# Design review: nanobody variants against a Prochlorococcus DUF2949 protein

The target is a DUF2949 domain-containing protein from Prochlorococcus.

Target sequence: MVHSSQPPGMPSDELCLYLKRKFALTDKAIELGIKKSIEENAPLSIILWSYGLITVSQYQTLLDWINQN

Starting nanobody, numbered sequentially along the chain: QLQLVESGGGLVQPGGSLRLSCAASGFTFSKSNMAWVRQPHGKGLEYIATIDPEGTLKWYSDSVKGRFTISRDNAKNTLYLQMNSLKPEDTAMYYCAKTAPVTEDDPGKLYKGQGTQVTVSS

Co-folded model of the target and the binder:
Amino acid sequence: MVHSSQPPGMPSDELCLYLKRKFALTDKAIELGIKKSIEENAPLSIILWSYGLITVSQYQTLLDWINQN
Amino acid sequence: QLQLVESGGGLVQPGGSLRLSCAASGFTFSKSNMAWVRQPHGKGLEYIATIDPEGTLKWYSDSVKGRFTISRDNAKNTLYLQMNSLKPEDTAMYYCAKTAPVTEDDPGKLYKGQGTQVTVSS
Repeated sequence: MVHSSQPPGMPSDELCLYLKRKFALTDKAIELGIKKSIEENAPLSIILWSYGLITVSQYQTLLDWINQN
Repeated sequence: QLQLVESGGGLVQPGGSLRLSCAASGFTFSKSNMAWVRQPHGKGLEYIATIDPEGTLKWYSDSVKGRFTISRDNAKNTLYLQMNSLKPEDTAMYYCAKTAPVTEDDPGKLYKGQGTQVTVSS
């Protein structure tokens, strides 16, 4: 299975809502992730996982959701 | 006290291969997400590969997918990057990286070593 990389930058409203409802991320955590994604030139999903804002399991779930949408 | 020491860089012809190593100390390597990032001269950082503590979940940027392989040896506290089919555009300083987790009191931080230069040129 080949996974596409996500571009850095601002997530859609749909992605933000998903992160909050599915993983219980706070607005503060998402905002911090977006900031680091831009500064470090990396997809938001990688940043959230790398900084421990989501678990490995949550990261896999997020990738599956992103690939379906 | 945290140290990340990269090695294995050098000059290689296009199509060649290199294996980078990163010796880690001063933190619990076996419980840390690890990454390789690179910085071409005069440009910003680029995440190229990441790996979970167990070594079972890996991610690669589209620019290296299929050519580079990240791996780890937790018994030796060492991170690796096998680079095959190297191209001139892979020329960059390569860094082993570790992120400090975000907590209520800490917005997190990216730690990287001093880097190892990879130059792909004929």

All structures and outcomes here come from computation, not from experiment.

## 1. Pro101Leu

The binder receives Pro101Leu, and predicted binding is about the same as for the starting design, which remains the reference. Pro101 only grazes target Tyr51, and leucine makes similarly faint contact with Tyr51 and Gly52. Elsewhere, hydrogen bonds from binder Asp62 and Lys65 to the target's N-terminal Ser5 and His3 disappear at no evident cost.

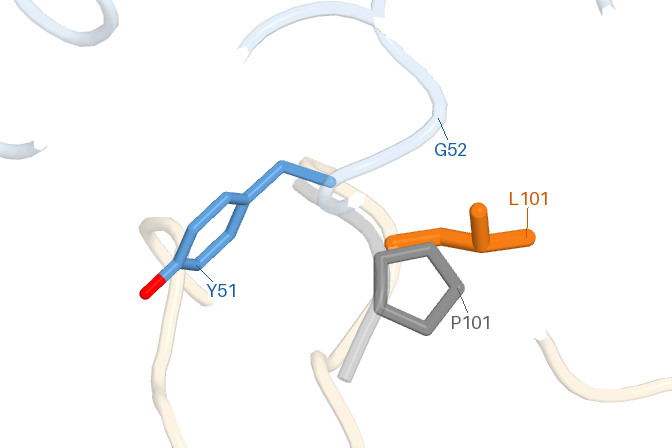
Pro101Leu beside target Tyr51 and Gly52, with the old side chain in gray, the new one in orange and target residues in blue. These views use one predicted model apiece and draw its polar contacts as dashes; a bond that most other predictions lack is treated as absent in the text.

## 2. Pro107Glu

Consider Pro107Glu: relative to the reference, predicted affinity is neither raised nor lowered appreciably. Proline rests against target Leu32 and forms a backbone hydrogen bond to target Lys36. Glutamate exchanges these for a salt bridge with target Lys35, apparently an even trade. The bonds to the target's N-terminus again drop out, and the substitution is not kept.

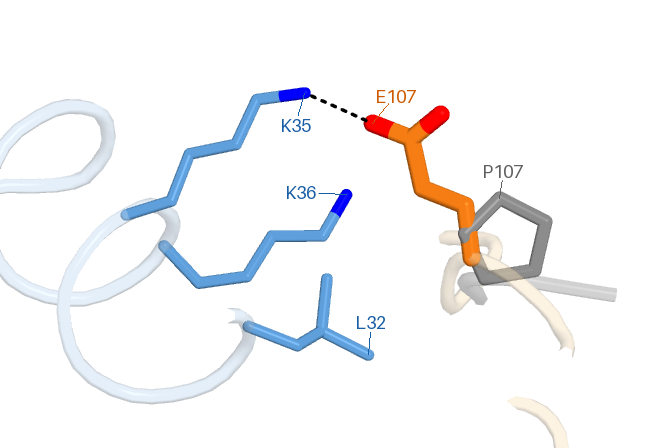
Pro107Glu with target Leu32, Lys35 and Lys36.

## 3. Thr99Leu

In the Thr99Leu candidate, modelled recognition of the target is poorer than in the reference. Threonine sits against target Ser50 and Tyr51 and hydrogen-bonds to the Ser50 backbone. The leucine candidate cannot be placed reliably, so its contacts are unknown, although a longer side chain may simply lack room here.

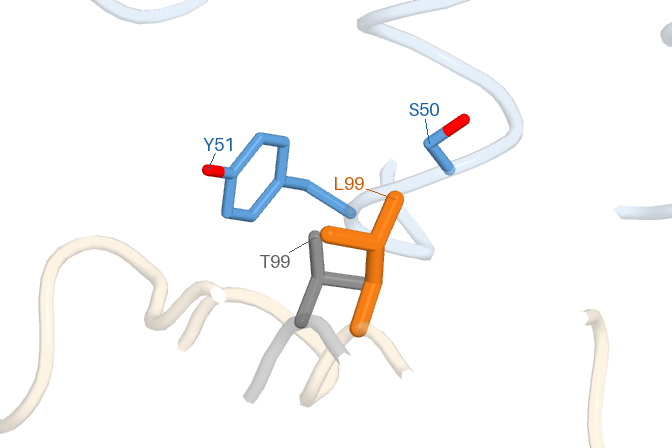
Thr99Leu with target Ser50 and Tyr51.

## 4. Pro101Met

Pro101Met on the binder leaves predicted binding flat against the reference. Methionine settles against target Tyr51 and Gly52, where proline only brushes Tyr51, while the bonds to the target's N-terminus are lost. Neither leucine nor methionine brings a net gain, so Pro101 stays.

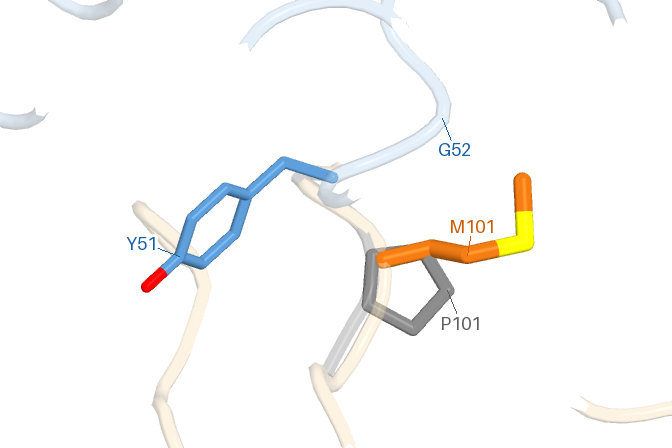
Pro101Met with target Tyr51 and Gly52.

## 5. Gly108Leu

The substitution Gly108Leu is made, and the computed outcome is essentially no change in binding. Glycine scarcely reaches target Lys36 and Tyr51, whereas leucine lies against both, adds target Leu32 and Leu53, and bonds to Lys36 through its backbone.

Other contacts shift as well. Binder Asn33 and Tyr47 gain hydrogen bonds to target Ser50, and Tyr47 now bonds to target Glu40 backbone to backbone. Asn33 loses its packing against target Trp49, and binder Asp62 its bond to target Ser5. This rearrangement may offset the added nonpolar contact, and Gly108 is retained.

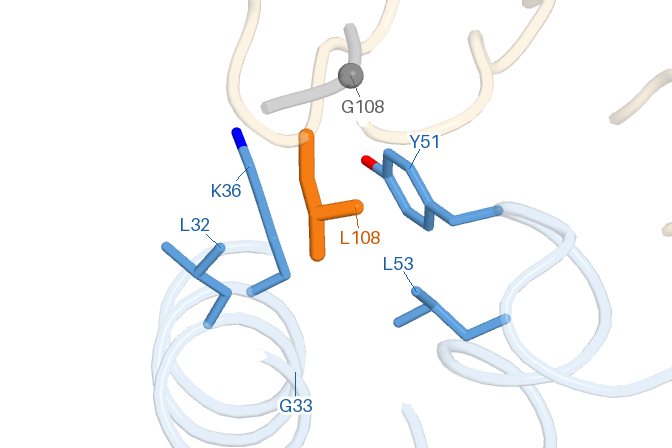
Gly108Leu among target Leu32, Gly33, Lys36, Tyr51 and Leu53.

## 6. Asn33Ile

With Asn33Ile, predicted affinity rises far above that of the reference. Asparagine lies against target Trp49 and hydrogen-bonds to it, including to its backbone. Isoleucine keeps only the packing, and the bonds to the target's N-terminus also go.

The likely explanation is that the broad indole ring of Trp49 is better served by a branched hydrocarbon than by an amide, which must shed water to make its hydrogen bonds. This candidate becomes the reference.

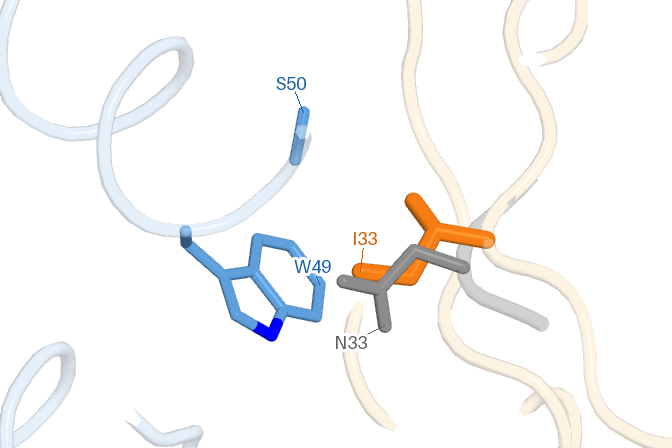
Asn33Ile with target Trp49 and Ser50.

## 7. Pro107Thr

The Pro107Thr candidate is expected to recognize the target less well than the reference. The backbone hydrogen bond to target Lys36 survives, but the contact with target Leu32 does not. Unlike glutamate, threonine offers no salt bridge in return, which may explain the difference.

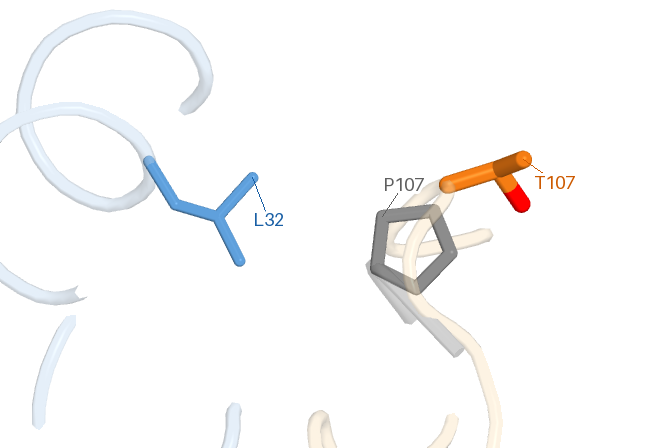
Pro107Thr beside target Leu32.

## 8. Leu57Val

Leu57Val on the binder moves predicted binding up from the reference. Leucine contacts target Trp49 and Tyr59, and valine keeps both while adding target Val56. Elsewhere, binder Tyr47 gains contact with target Ile47, and binder Gly108 loses a backbone hydrogen bond to target Lys36. The shorter, beta-branched side chain seems to fit this helical surface more closely. Val57 joins Ile33 in the reference.

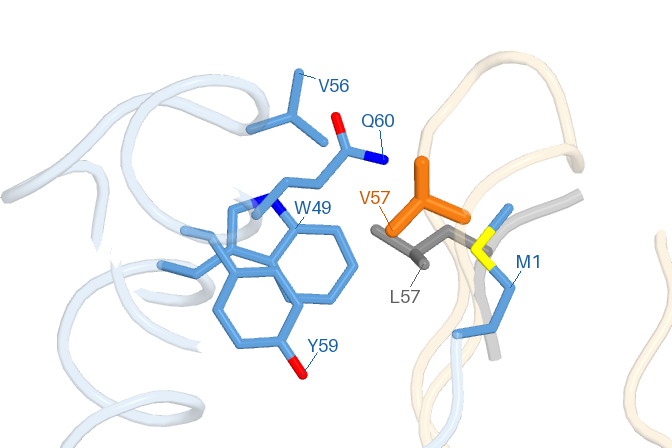
Leu57Val with target Trp49, Val56, Tyr59 and Gln60.

## 9. Val57Leu/Trp59Phe

The binder takes Val57Leu/Trp59Phe, and the result is a large decline in predicted binding. Leu57 only skims target Val56 and Gln60, giving up valine's closer fit. Phe59 keeps tryptophan's contact with target Ile46 but leaves Pro43 for target Trp49, Tyr59 and Leu63. Binder Tyr47 also loses target Ile47.

Leucine has already proved less favorable than valine at 57. The size of this drop suggests that phenylalanine adds to the harm, but it is not tested alone.

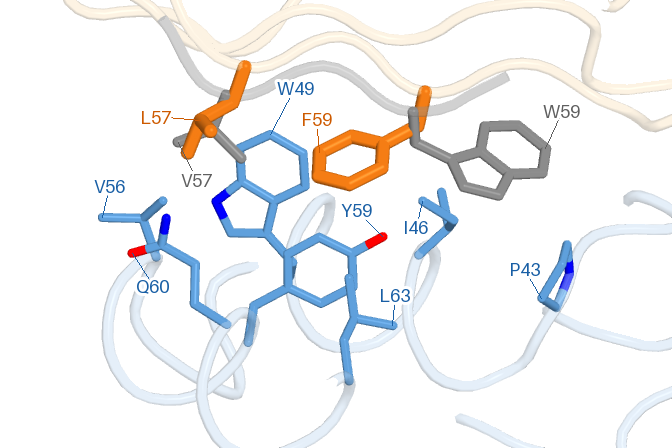
Val57Leu/Trp59Phe with target Pro43, Ile46, Trp49, Val56, Tyr59, Gln60 and Leu63.

## 10. Pro107Tyr

Consider Pro107Tyr, which lowers computed affinity relative to the reference. Tyrosine preserves the contact with target Leu32 but loses the backbone bond to target Lys36, and binder Tyr47 parts from target Ile47. Threonine shows the converse loss at 107, so proline's advantage may be that its rigid ring supports the packing and the hydrogen bond together.

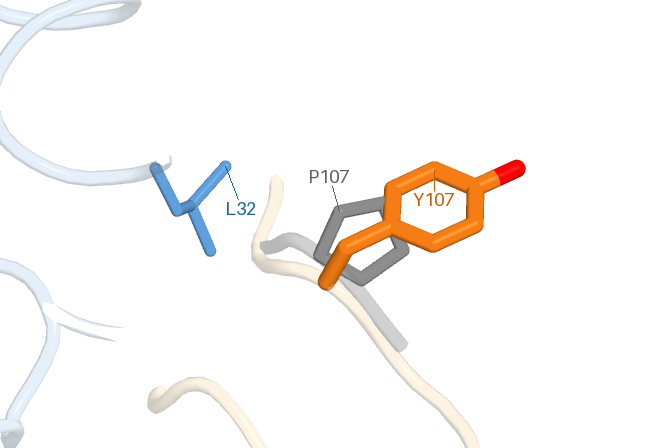
Pro107Tyr beside target Leu32.

## 11. Ile51Tyr

In the Ile51Tyr candidate, predicted recognition is poorer than in the reference. Either side chain at binder position 51 makes only marginal contact with target Trp49, and binder Val57 even gains target Gln60. The contacts do not explain the decline.

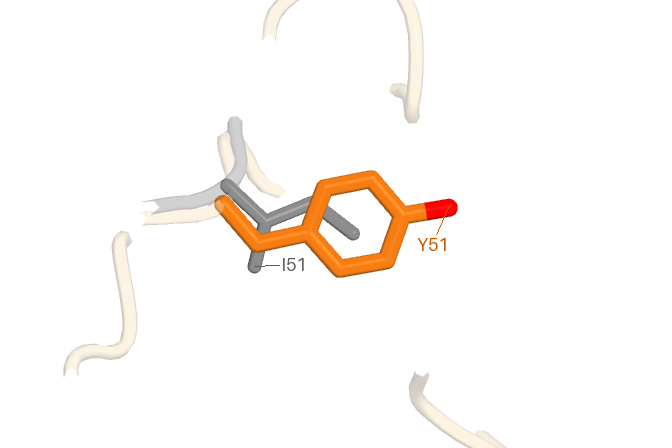
Ile51Tyr on the binder, with no target residue near enough to be drawn.

## 12. Ile33Asn

Ile33Asn on the binder sends predicted binding far below the reference. Isoleucine lies against target Trp49 and Ser50. Asparagine still touches Trp49 and regains a hydrogen bond to its backbone, but no longer meets Ser50. The reversal agrees with candidate 6 and supports the inference that nonpolar coverage is worth more here than hydrogen bonding.

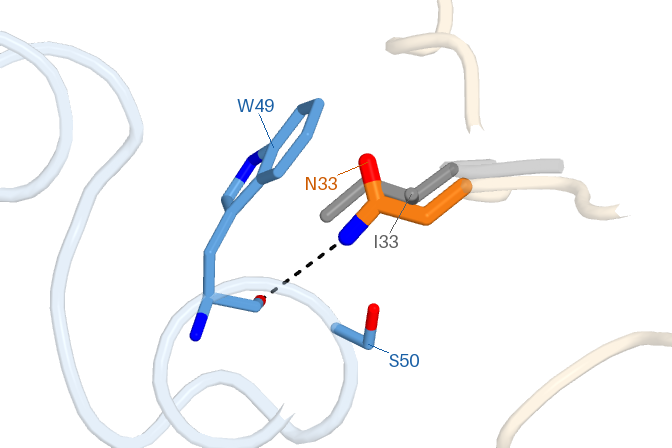
Ile33Asn with target Trp49 and Ser50.

## 13. Trp59Val

Trp59Val is introduced, and modelled binding declines sharply. Tryptophan spans target Pro43, in a loop, and Ile46, in a helix. Valine contacts target Ile46, Trp49 and Tyr59 but misses Pro43. Binder Tyr47 loses its packing against target Glu40, and binder Val57 against target Tyr59, although Gly108 regains its bond to target Lys36.

Phenylalanine also misses Pro43, suggesting that it takes the full indole to cover this patch.

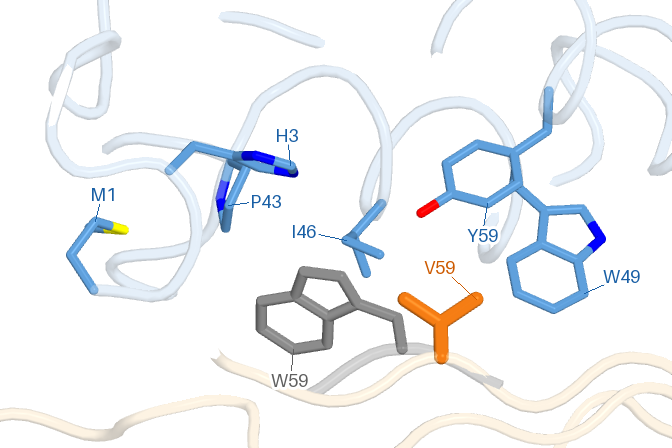
Trp59Val with target Pro43, Ile46, Trp49 and Tyr59.

## 14. Val102Glu

With Val102Glu, expected affinity falls far below that of the reference. Valine nestles among target Leu32, Tyr51 and Leu53, its backbone hydrogen-bonded to that of Tyr51. Glutamate loses all of this and merely brushes target Gly52, probably because a carboxylate is costly to bury among nonpolar side chains.

Binder Tyr47 also shifts, touching target Ser50 and bonding to target Glu40 through the backbone instead. The bond to target Lys36 passes from binder Pro107 to Gly108.

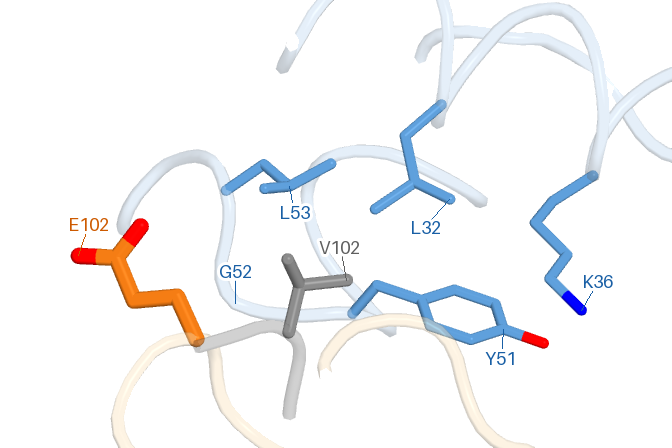
Val102Glu among target Leu32, Lys36, Tyr51, Gly52 and Leu53.

## 15. Ile51Asp/Trp59Arg

In the Ile51Asp/Trp59Arg candidate, computed recognition is far poorer than in the reference. Before the change, binder Ile51 grazes target Trp49 and Trp59 covers target Pro43 and Ile46. Afterward, no dependable binding arrangement emerges. Replacing hydrophobic side chains with charges could disturb the interface or the nanobody's own packing, and the effects of the two substitutions cannot be separated.

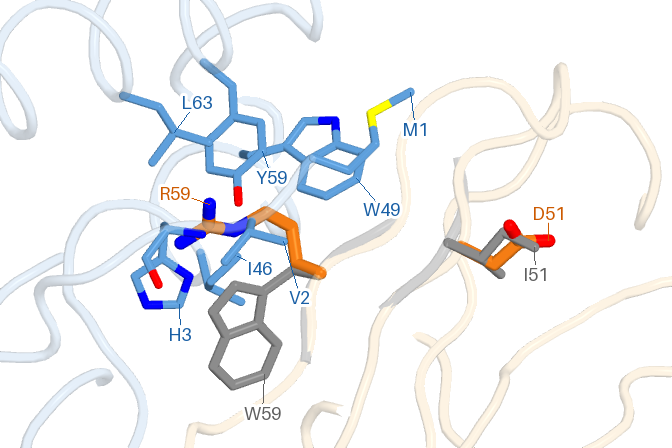
Ile51Asp/Trp59Arg laid onto the reference pose, near target Ile46, Trp49, Tyr59, Leu63 and the N-terminal residues.

## 16. Thr56Asn

Thr56Asn on the binder holds predicted binding roughly level with the reference. Neither residue makes a lasting contact with the target, consistent with a neutral polar exchange outside the interface. The reference keeps Thr56.

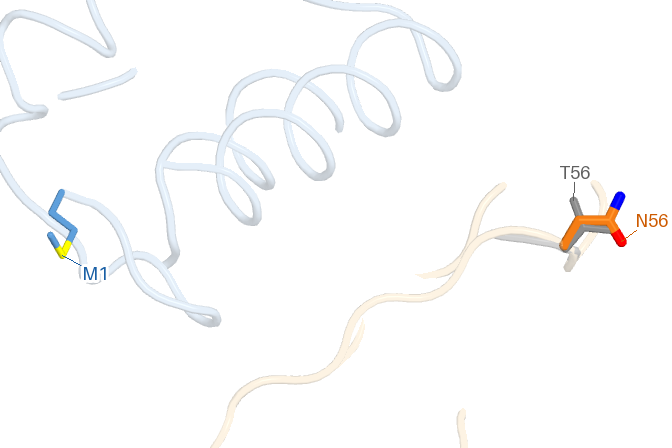
Thr56Asn with target Met1.

## 17. Leu110Val

The binder receives Leu110Val, and the predicted outcome is a large loss of binding. Leucine leans against target Glu40, while valine makes only glancing contact with Glu40 and target Tyr51. Binder Tyr47 also loses target Ile47. The same shortening that helps at position 57 appears to leave this side chain short of its partner.

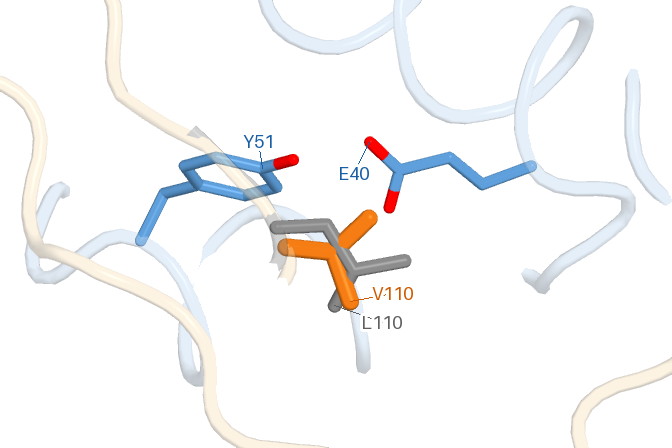
Leu110Val with target Glu40 and Tyr51.

## 18. Val57Asp

Consider Val57Asp: modelled affinity is greatly lowered relative to the reference. Aspartate keeps valine's contact with target Val56 but abandons target Trp49 and Tyr59. It hydrogen-bonds to target Gln60, and binder Leu45 gains a backbone bond to target Asn41. These polar gains seem unable to repay the cost of losing aromatic contacts and placing a charge beside a hydrophobic surface.

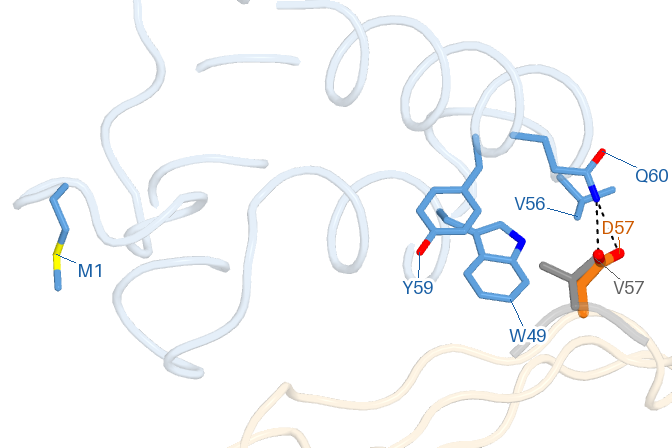
Val57Asp with target Trp49, Val56, Tyr59 and Gln60.

## 19. Thr50Val/Thr99Ala

In the Thr50Val/Thr99Ala candidate, predicted recognition is improved over the reference. Val50 meets target Trp49 as threonine does, with a methyl in place of the hydroxyl. Ala99 stays against target Ser50 and Tyr51 but gives up the hydrogen bond to the Ser50 backbone. Binder Gly108 regains its backbone bond to target Lys36.

A less polar neighbor may suit Trp49, and a preference for a small residue at 99 would fit the decline with leucine. Neither substitution is tested alone, so the gain belongs to the pair, and both are carried forward.

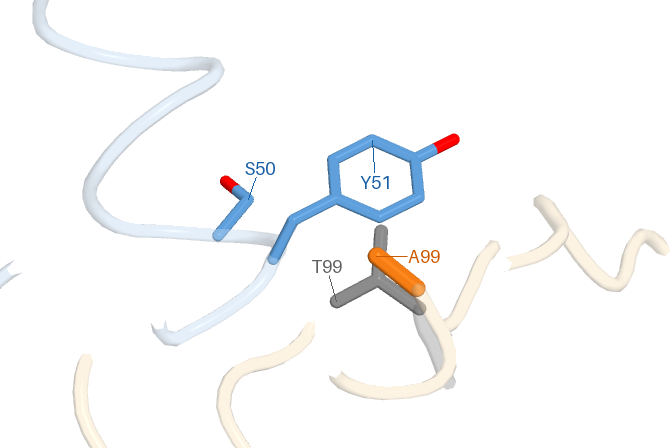
Thr99Ala with target Ser50 and Tyr51.

## Final design and what the target favors

The best design overall is candidate 19, which carries Asn33Ile/Thr50Val/Leu57Val/Thr99Ala relative to the start. It is predicted to bind far better than the starting nanobody, and its interface is modelled with moderate confidence.

Final sequence: QLQLVESGGGLVQPGGSLRLSCAASGFTFSKSIMAWVRQPHGKGLEYIAVIDPEGTVKWYSDSVKGRFTISRDNAKNTLYLQMNSLKPEDTAMYYCAKAAPVTEDDPGKLYKGQGTQVTVSS

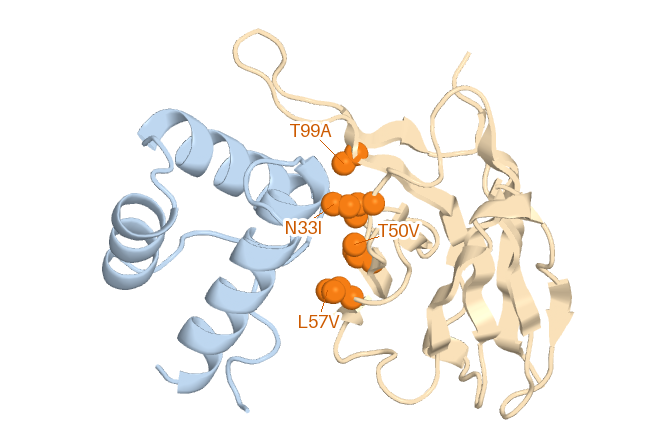
The final complex, with the target in pale blue, the binder in pale orange and side chains that differ from the start as orange spheres.

The predictions favor compact, nonpolar side chains around target Trp49, supplied by binder Ile33, Val50 and Val57. Isoleucine at 33 has the strongest support, with a large effect in both directions, and valine at 57 outperforms leucine and aspartate. Val50 and the small Ala99 are supported only as a pair.

Beyond that center, the models favor a large aromatic at binder position 59 to cover target Pro43 and Ile46, valine at 102 among target Leu32, Tyr51 and Leu53, and leucine's reach at 110 toward target Glu40. Proline suits position 107, though glutamate does about as well. Binder Tyr47 is never varied, but it bonds to target Glu40 and contacts Ala42, Ile46 and Ile47, so it appears worth preserving. Larger hydrophobic residues at binder positions 101 and 108 bring no net gain, and hydrogen bonds to the target's N-terminus seem dispensable.

The predictions argue against acidic residues at binder positions 57 and 102, asparagine at 33, smaller side chains at 59 and 110, added bulk at 51 and 99, and threonine or tyrosine at 107. Overall, they favor nonpolar side chains sized to each patch of the target, even at the cost of a hydrogen bond.